# Reading side-chain edits in a nanobody against ClpS

The nanobody studied here covers a mixed surface on ClpS, the bacterial adapter protein of the ATP-dependent Clp protease. On one side, an acidic loop offers backbone hydrogen bonds beside a largely hydrophobic cluster. On the other, helices expose aromatic, aliphatic and charged side chains.

Target sequence: MAHETPKTGGEVLEKPKPKSKRPEMFKVVLLNDDYTTMEFVVHVLQAVFNKPAPDAYRIMMQIHVKGRGICGVYTYEIAETKVSAVHAMAQDEGFPLRATIEEA

Starting nanobody: EVQLVESGGGLVQPGGSLTLSCAASGFIFSISRMAWYRQAPGKKRELVAGISIFDVAEYDDSVKGRFTISRDNAKNSVYLQMNSLRAEDTAVYYCARVVFRIGGRVDPVWGQGTLVTVSS

Co-folded model of the target and the binder:
Amino acid sequence: MAHETPKTGGEVLEKPKPKSKRPEMFKVVLLNDDYTTMEFVVHVLQAVFNKPAPDAYRIMMQIHVKGRGICGVYTYEIAETKVSAVHAMAQDEGFPLRATIEEA
Amino acid sequence: EVQLVESGGGLVQPGGSLTLSCAASGFIFSISRMAWYRQAPGKKRELVAGISIFDVAEYDDSVKGRFTISRDNAKNSVYLQMNSLRAEDTAVYYCARVVFRIGGRVDPVWGQGTLVTVSS
Repeated sequence: MAHETPKTGGEVLEKPKPKSKRPEMFKVVLLNDDYTTMEFVVHVLQAVFNKPAPDAYRIMMQIHVKGRGICGVYTYEIAETKVSAVHAMAQDEGFPLRATIEEA
Repeated sequence: EVQLVESGGGLVQPGGSLTLSCAASGFIFSISRMAWYRQAPGKKRELVAGISIFDVAEYDDSVKGRFTISRDNAKNSVYLQMNSLRAEDTAVYYCARVVFRIGGRVDPVWGQGTLVTVSS
């Protein structure tokens, strides 16, 4: 009678609780490039991310000065939708503007 | 398509006044720096006046106190009020959109120009 009783229950170690450290929210980030116009970036920030003009200008300047700017914090599905919208708008205008998603 | 259409040029006597207008379309005017340049025969095109998105004006020293640049975002228009005109102000005047690339390069886009002639 093969009792399988040293149990894998010997695996009952206290597991870390990493779920509280898994991000549920994600940043969408715009990246600098040499060709996209500042005005187009402001337009994208207003149209896709609903930024008022002063905020859109400030984030645009961050992209220019620091190489990147945070556009908002969203669930992953919404962040993907916004990235896709940015890329579609940029493609329509012939700009190489890129957006990425990062853990919040 | 970007379009810049200047108007208001003409013949004027020394000491006279003239207002140039530039109607803009095909870009987001309210977040674009605008400028007036001029080119006299045989000379390089030179900046006359610029105006930022915050209505901050700058002027070439040769026109300070005589010329005023302004903008009207509701009409997508930029203006150059020219007072106390002199013969040396004779030139083709160009409206320009100053394009700022997010990476830092600055490229002007020009209109067709309007001729201003100052003579007796």

All structures and outcomes here are computed, and none rests on a binding measurement. Residues are numbered sequentially along each chain, not by an antibody scheme.

At the start, the binder's CDR3 runs along target residues Asn32 to Met38, while CDR1 and CDR2 meet the helices around Glu39, His43 and Tyr57. Every edit is in the binder, and each variant is compared with the parent sequence, meaning the best design so far.

## 1. S52N

Ser52 in CDR2 has no consistent contact with ClpS. Changing it to asparagine is predicted to be neutral, and the parent sequence stays. The longer amide finds no steady partner either, which probably explains why little changes.

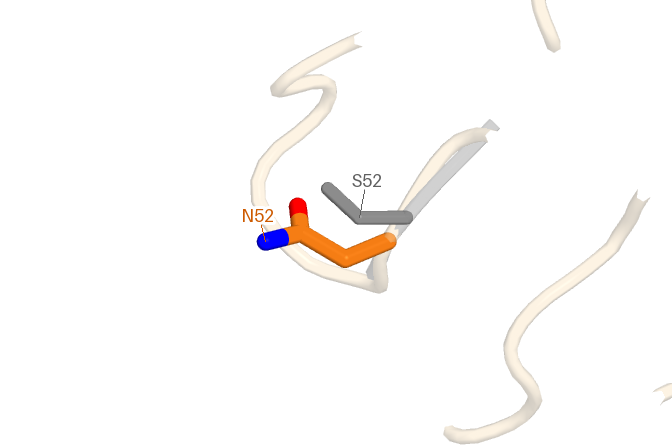
S52N, with the old side chain gray and the new one orange; target residues, blue in other close-ups, are too distant to appear. Here and below, any dashes link polar atoms that lie close in one sampled model; the text counts only contacts that most of the models share.

## 2. F100L + G103F

In CDR3, Phe100 rests on target Met38 and pairs with its backbone, while Gly103 shares a backbone hydrogen bond with target Asp33. With both replaced, predicted affinity decreases, and neither edit is kept. The variant has no reliable modelled placement. A ring in place of glycine could crowd the target loop, but the loss of Phe100 may also matter.

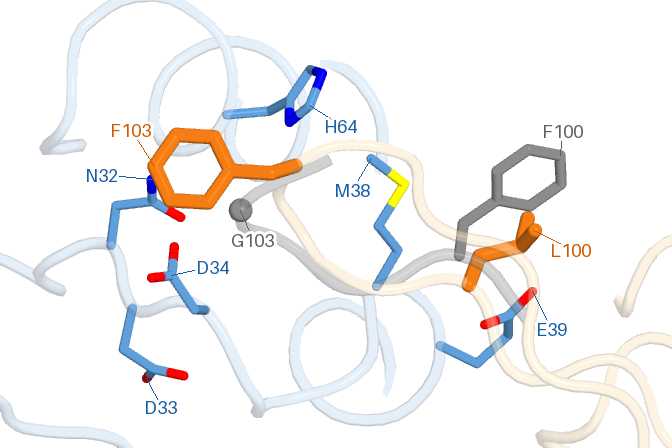
F100L + G103F near target Asp33, Asp34 and Met38.

## 3. R101V + I102S

Arg101 in CDR3 lies against target Tyr35 and Thr37 and hydrogen-bonds to the Tyr35 backbone. Its neighbor Ile102 reaches the target cluster of Val41, Met60, Ile63 and His64. This pair of edits is predicted to be deleterious and is dropped. The new contacts are uncertain, although valine cannot supply arginine's side-chain hydrogen bond and serine offers little hydrophobic surface.

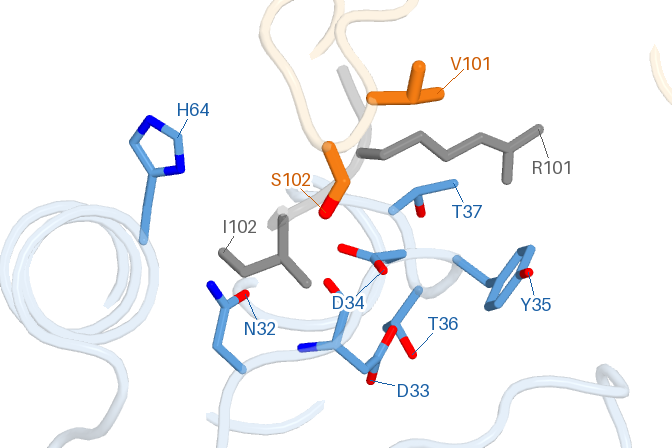
R101V + I102S laid onto the parent's pose, near target Tyr35, Thr37 and His64.

## 4. G103P + G104S

Gly103 bonds to the backbone of target Asp33, and Gly104 just grazes target His64. The variant is less likely to bind, by the model, so both glycines remain. No dependable pose emerges. Proline lacks a backbone NH, and both edits restrict a flexible stretch of CDR3, which may hinder its fit.

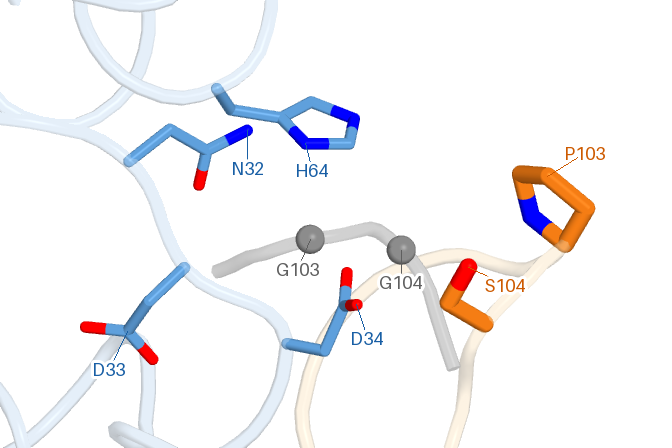
G103P + G104S overlaid on the parent's pose, beside target Asp33 and His64.

## 5. F54S + I102P

Phe54 in CDR2 leans on target Tyr57. Ile102, besides its hydrophobic contacts, uses its backbone to hydrogen-bond with target Thr36 and His64. Predicted affinity decreases, and the edits are discarded. The model cannot place this variant with confidence. Proline could disrupt the backbone pairing, but its effect cannot be separated from removal of the ring at 54.

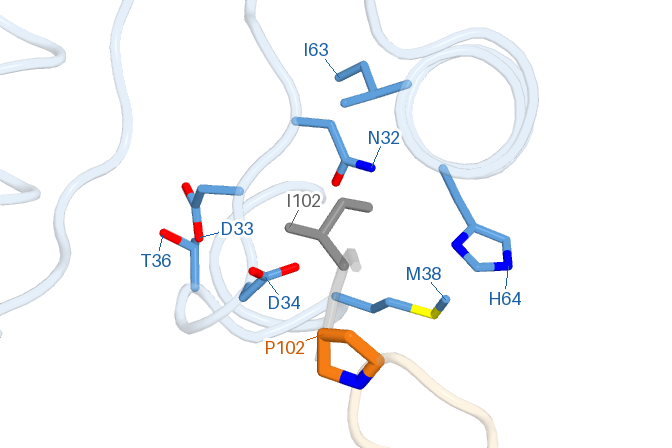
I102P superimposed on the parent's pose, with target Thr36, Ile63 and His64.

## 6. R101K

Lysine keeps the charge of Arg101, which contacts target Tyr35 and Thr37. The swap is predicted to be deleterious, so arginine stays. Although no trustworthy pose is available, this single edit suggests that positive charge is not enough. Arginine's flat guanidinium group may provide reach, packing and hydrogen-bond geometry that lysine's amine cannot.

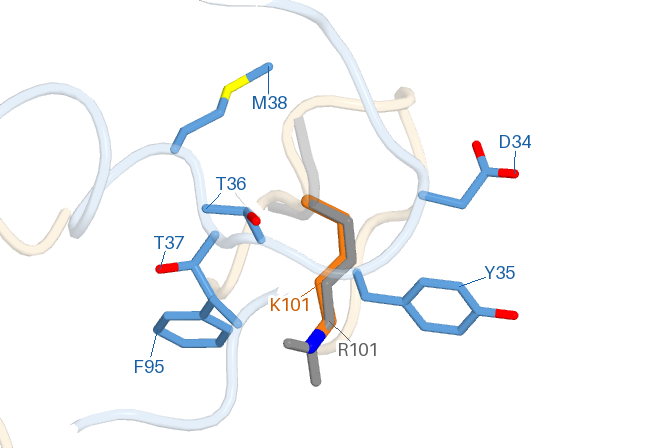
R101K beside target Asp34, Tyr35 and Thr37.

## 7. I28T + I102M

Ile28 in CDR1 touches target His43, and Ile102 sits against the hydrophobic cluster. Predicted affinity increases, and this variant becomes the parent sequence.

Thr28 hydrogen-bonds to target Glu93. Met102 keeps the backbone bonds to Thr36 and His64 and adds packing against Met38, perhaps because an unbranched chain adapts better to the cluster. Nearby, binder Ile31 shifts from target Glu39 and Val42 to Phe40 and His43, and binder Ile53 moves from Tyr57 to Glu39. Either edit, or both, could account for the gain.

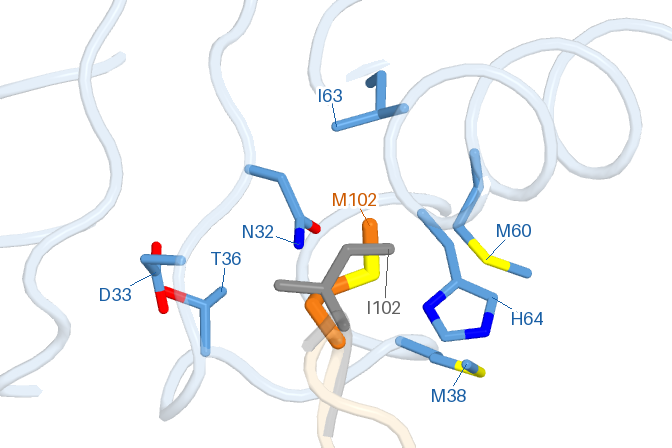
I102M among target Met38, Met60, Ile63 and His64.

## 8. M102T

Met102 now contacts target Thr36, Met38, Val41, Met60, Ile63 and His64. With threonine there, predicted affinity decreases sharply, and methionine is retained. The resulting complex is too uncertain to inspect, but a short, polar, branched side chain probably cannot span this nonpolar surface.

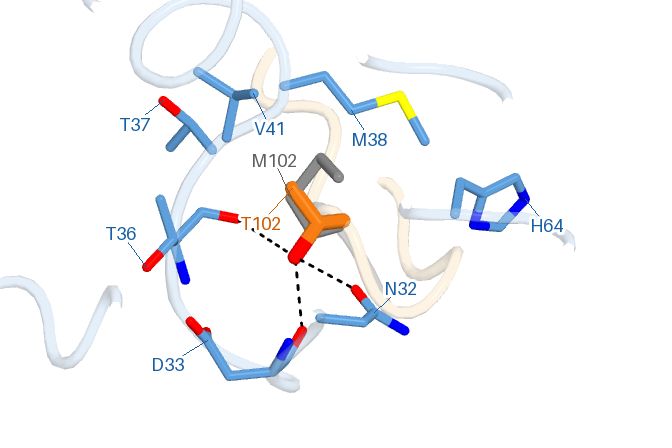
M102T with target Thr36, Met38, Val41 and His64.

## 9. F54I + G104A

In the current parent sequence, Phe54 covers target Val42, Gln46, Ala53 and Tyr57, while Gly104 only brushes His64. The variant is far less likely to bind, by the model, and is set aside. Without a credible pose, the cause stays open: isoleucine may fit the helices poorly, or alanine may constrain CDR3.

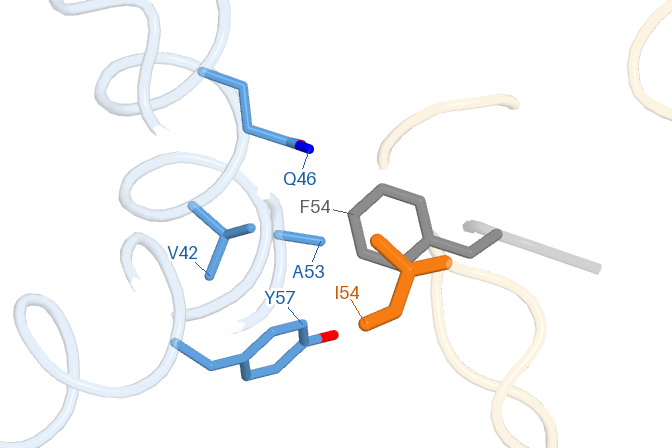
F54I facing target Val42, Gln46, Ala53 and Tyr57.

## 10. V99L

Val99 in CDR3 scarcely reaches target Thr37. Leucine is predicted to be strongly beneficial and is carried forward. Leu99 settles against Thr37, and binder Met102 gains contact with the same residue. The extra carbon plausibly closes a gap without adding a polar group that would need a partner.

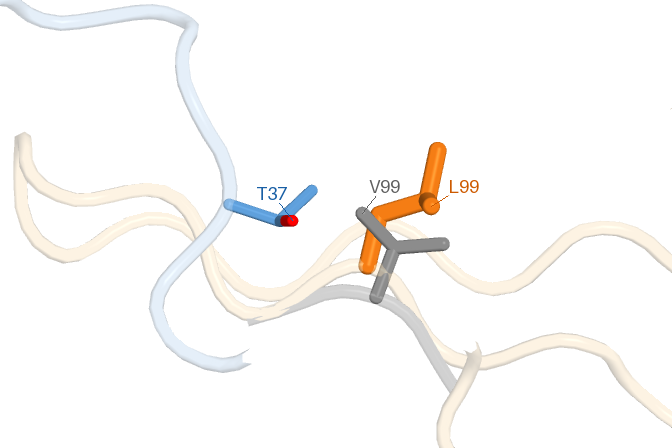
V99L next to target Thr37.

## 11. G103R

Gly103 meets target Asp33 through its backbone alone. With arginine in its place, predicted affinity decreases, so glycine stays. Arg103 lies along Asp33 and Asp34 and forms a salt bridge with the latter. However, the backbone bond to Asp33 disappears, as does one from binder Met102 to target Asn32. The new charge pair apparently does not repay that loss.

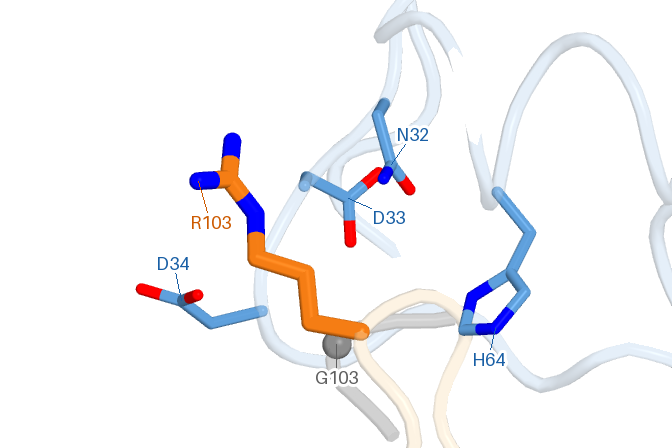
G103R alongside target Asn32, Asp33 and Asp34.

## 12. S52N + F54V

Ser52 still lacks a steady partner, and Phe54 touches target Val42, Gln46 and Ala53. Together the edits are predicted to be beneficial, and both enter the parent sequence.

Asn52 hydrogen-bonds to target Tyr57, while Val54 keeps only the Ala53 contact. Binder Ile53 gains target Val42 and His43, and binder Arg101 regains Thr37. S52N alone is neutral in variant 1, so the smaller residue at 54 may let CDR2 settle differently, though the edits adopted in between could also contribute.

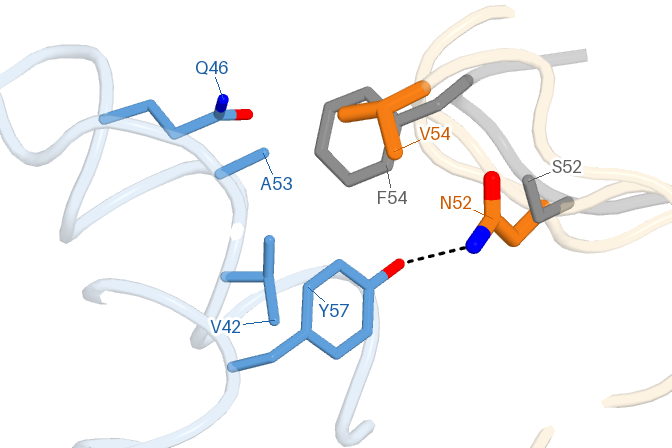
S52N + F54V with target Val42, Gln46, Ala53 and Tyr57.

## 13. I53N

Ile53 in CDR2 lies across target Glu39, Val42 and His43. Asparagine is predicted to be strongly deleterious and is not adopted. Asn53 keeps the Glu39 contact and hydrogen-bonds to Tyr57, and binder Arg33 gains a salt bridge with Glu39. Yet packing against Val42 and His43 is lost, suggesting that nonpolar coverage of this helix matters more than the added polar bonds.

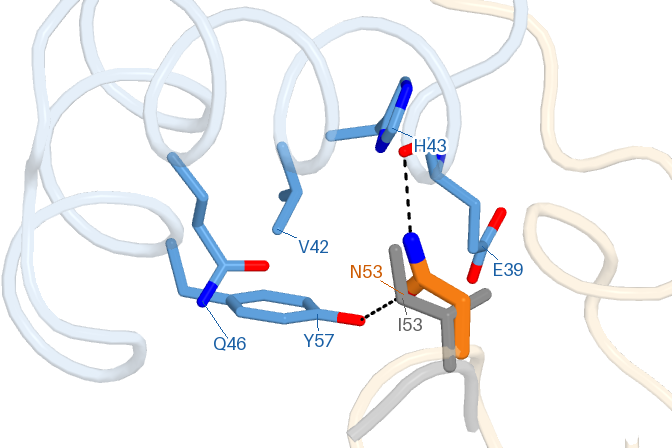
I53N near target Glu39, Val42, His43 and Tyr57.

## 14. I31T

Ile31 in CDR1 rests against target His43 and Glu93. Threonine makes the nanobody much less likely to bind, by the model, so isoleucine remains. Thr31 holds only His43, while binder Ile53 and Val54 lose target Val42 and Ala53, respectively. The larger hydrophobic residue may therefore help seat CDR2 as well as its own loop.

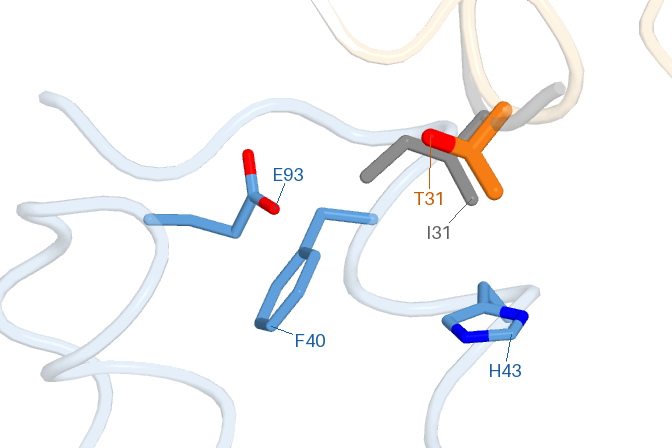
I31T beside target Phe40, His43 and Glu93.

## 15. V98H + R101F

Val98 in CDR3 makes marginal contact with target Glu39, and Arg101 engages Tyr35 and Thr37. Predicted affinity decreases, leaving the parent sequence unchanged. His98 finds no stable partner. Phe101 preserves the packing but cannot hydrogen-bond to the Tyr35 backbone, and binder Leu99 and Met102 both lose Thr37. These losses may explain the result, though neither edit is tested alone.

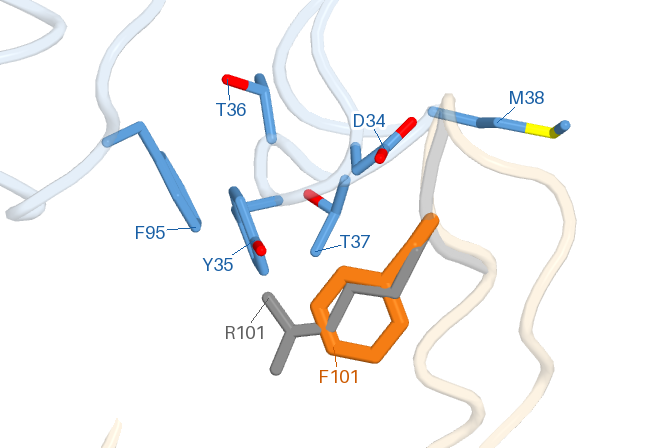
R101F near target Tyr35, Thr37 and Phe95.

## 16. R33Y

Arg33 in CDR1 lies against target Glu39 without forming a salt bridge. With tyrosine, predicted affinity increases, and the edit joins the parent sequence. Tyr33 keeps the Glu39 contact, and binder Asn52 adds packing against target Tyr57, although Arg101 loses its contact with Thr37. A rigid ring may support this region better than a flexible charged chain, but the contacts offer only a partial explanation.

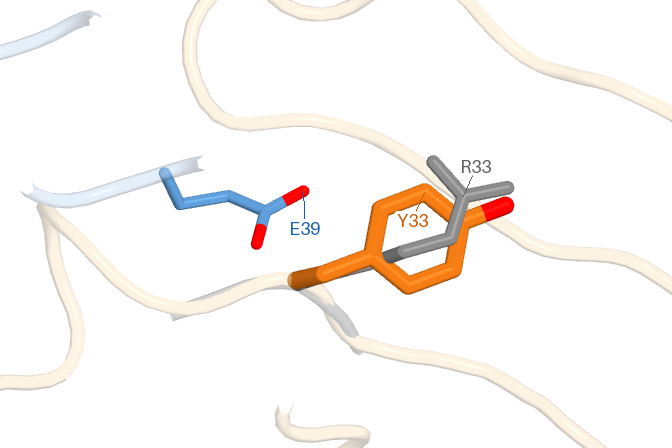
R33Y next to target Glu39.

## 17. F100I

Phe100 meets target Met38 through both side chain and backbone. Isoleucine is predicted to be neutral, and phenylalanine stays. Ile100 preserves both interactions, so an aromatic ring seems dispensable. A new backbone bond from binder Ile53 to target Glu39, and contact between binder Val54 and target Tyr57, bring no evident advantage.

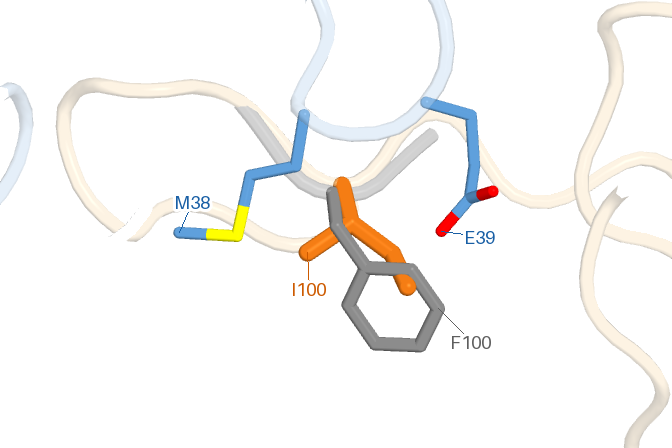
F100I with target Met38 and Glu39.

## 18. I31E + Y33R

Ile31 contacts target Phe40, His43 and Glu93, and Tyr33 touches Glu39. Predicted affinity decreases steeply, and both edits are rejected.

Glu31 only skims target Gln46, and Arg33 has no steady contact. Binder Thr28 loses target Glu93 and binder Asn52 loses Tyr57, although binder Arg97 gains a salt bridge with Glu39. Repulsion between Glu31 and target Glu93 is a plausible cause, but the variant also undoes the favorable R33Y edit.

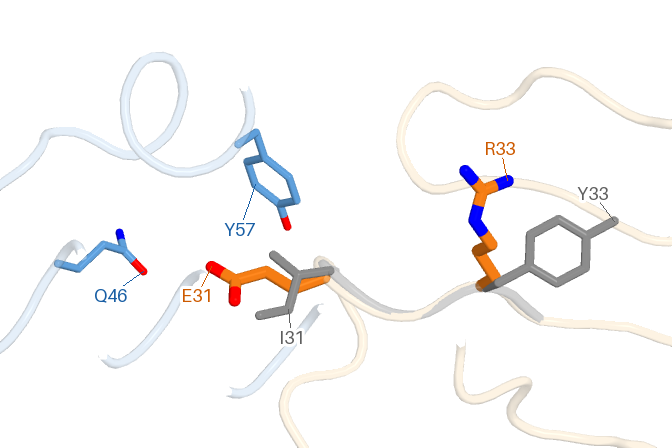
I31E + Y33R near target Gln46 and Tyr57, with the parent laid onto the variant's pose.

## What ClpS wants from a binder

The best design is variant 16, carrying I28T + R33Y + S52N + F54V + V99L + I102M. Its interface is modelled with confidence, and its predicted affinity is far above that of the start.

Final nanobody: EVQLVESGGGLVQPGGSLTLSCAASGFTFSISYMAWYRQAPGKKRELVAGINIVDVAEYDDSVKGRFTISRDNAKNSVYLQMNSLRAEDTAVYYCARVLFRMGGRVDPVWGQGTLVTVSS

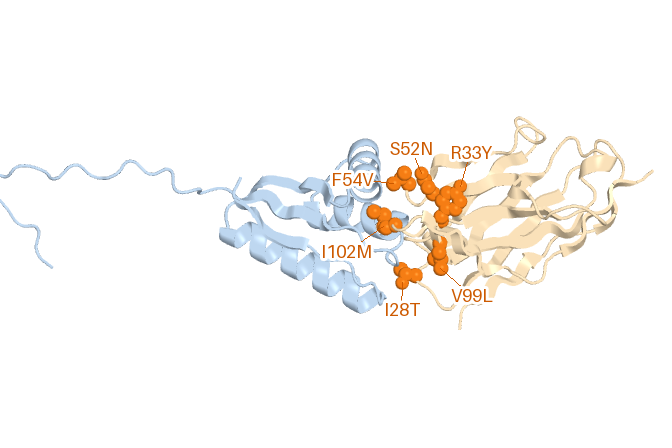
The final complex, with ClpS pale blue, the nanobody pale orange and side chains that differ from the start as orange spheres.

The predictions favor a CDR3 whose backbone pairs with target Asp33, Thr36 and Met38 and places a long hydrophobic side chain, Met102, against the cluster around target Val41, Met60 and Ile63. They prefer leucine at 99 to reach Thr37, arginine at 101 to bond with Tyr35, and glycine at 103. Position 100 accepts phenylalanine or isoleucine. Keeping Gly104 looks prudent, though it is never edited alone.

Against the helices, the model favors hydrophobic Ile31 and Ile53 around target His43, with Tyr33 against Glu39. Binder Thr28 and Asn52 supply hydrogen bonds to target Glu93 and Tyr57, and compact Val54 meets Ala53, though these three show gains only within paired edits.

The predictions disfavor small polar residues at 31, 53 and 102, lysine at 101, and new salt bridges that come at the cost of backbone pairing or hydrophobic packing.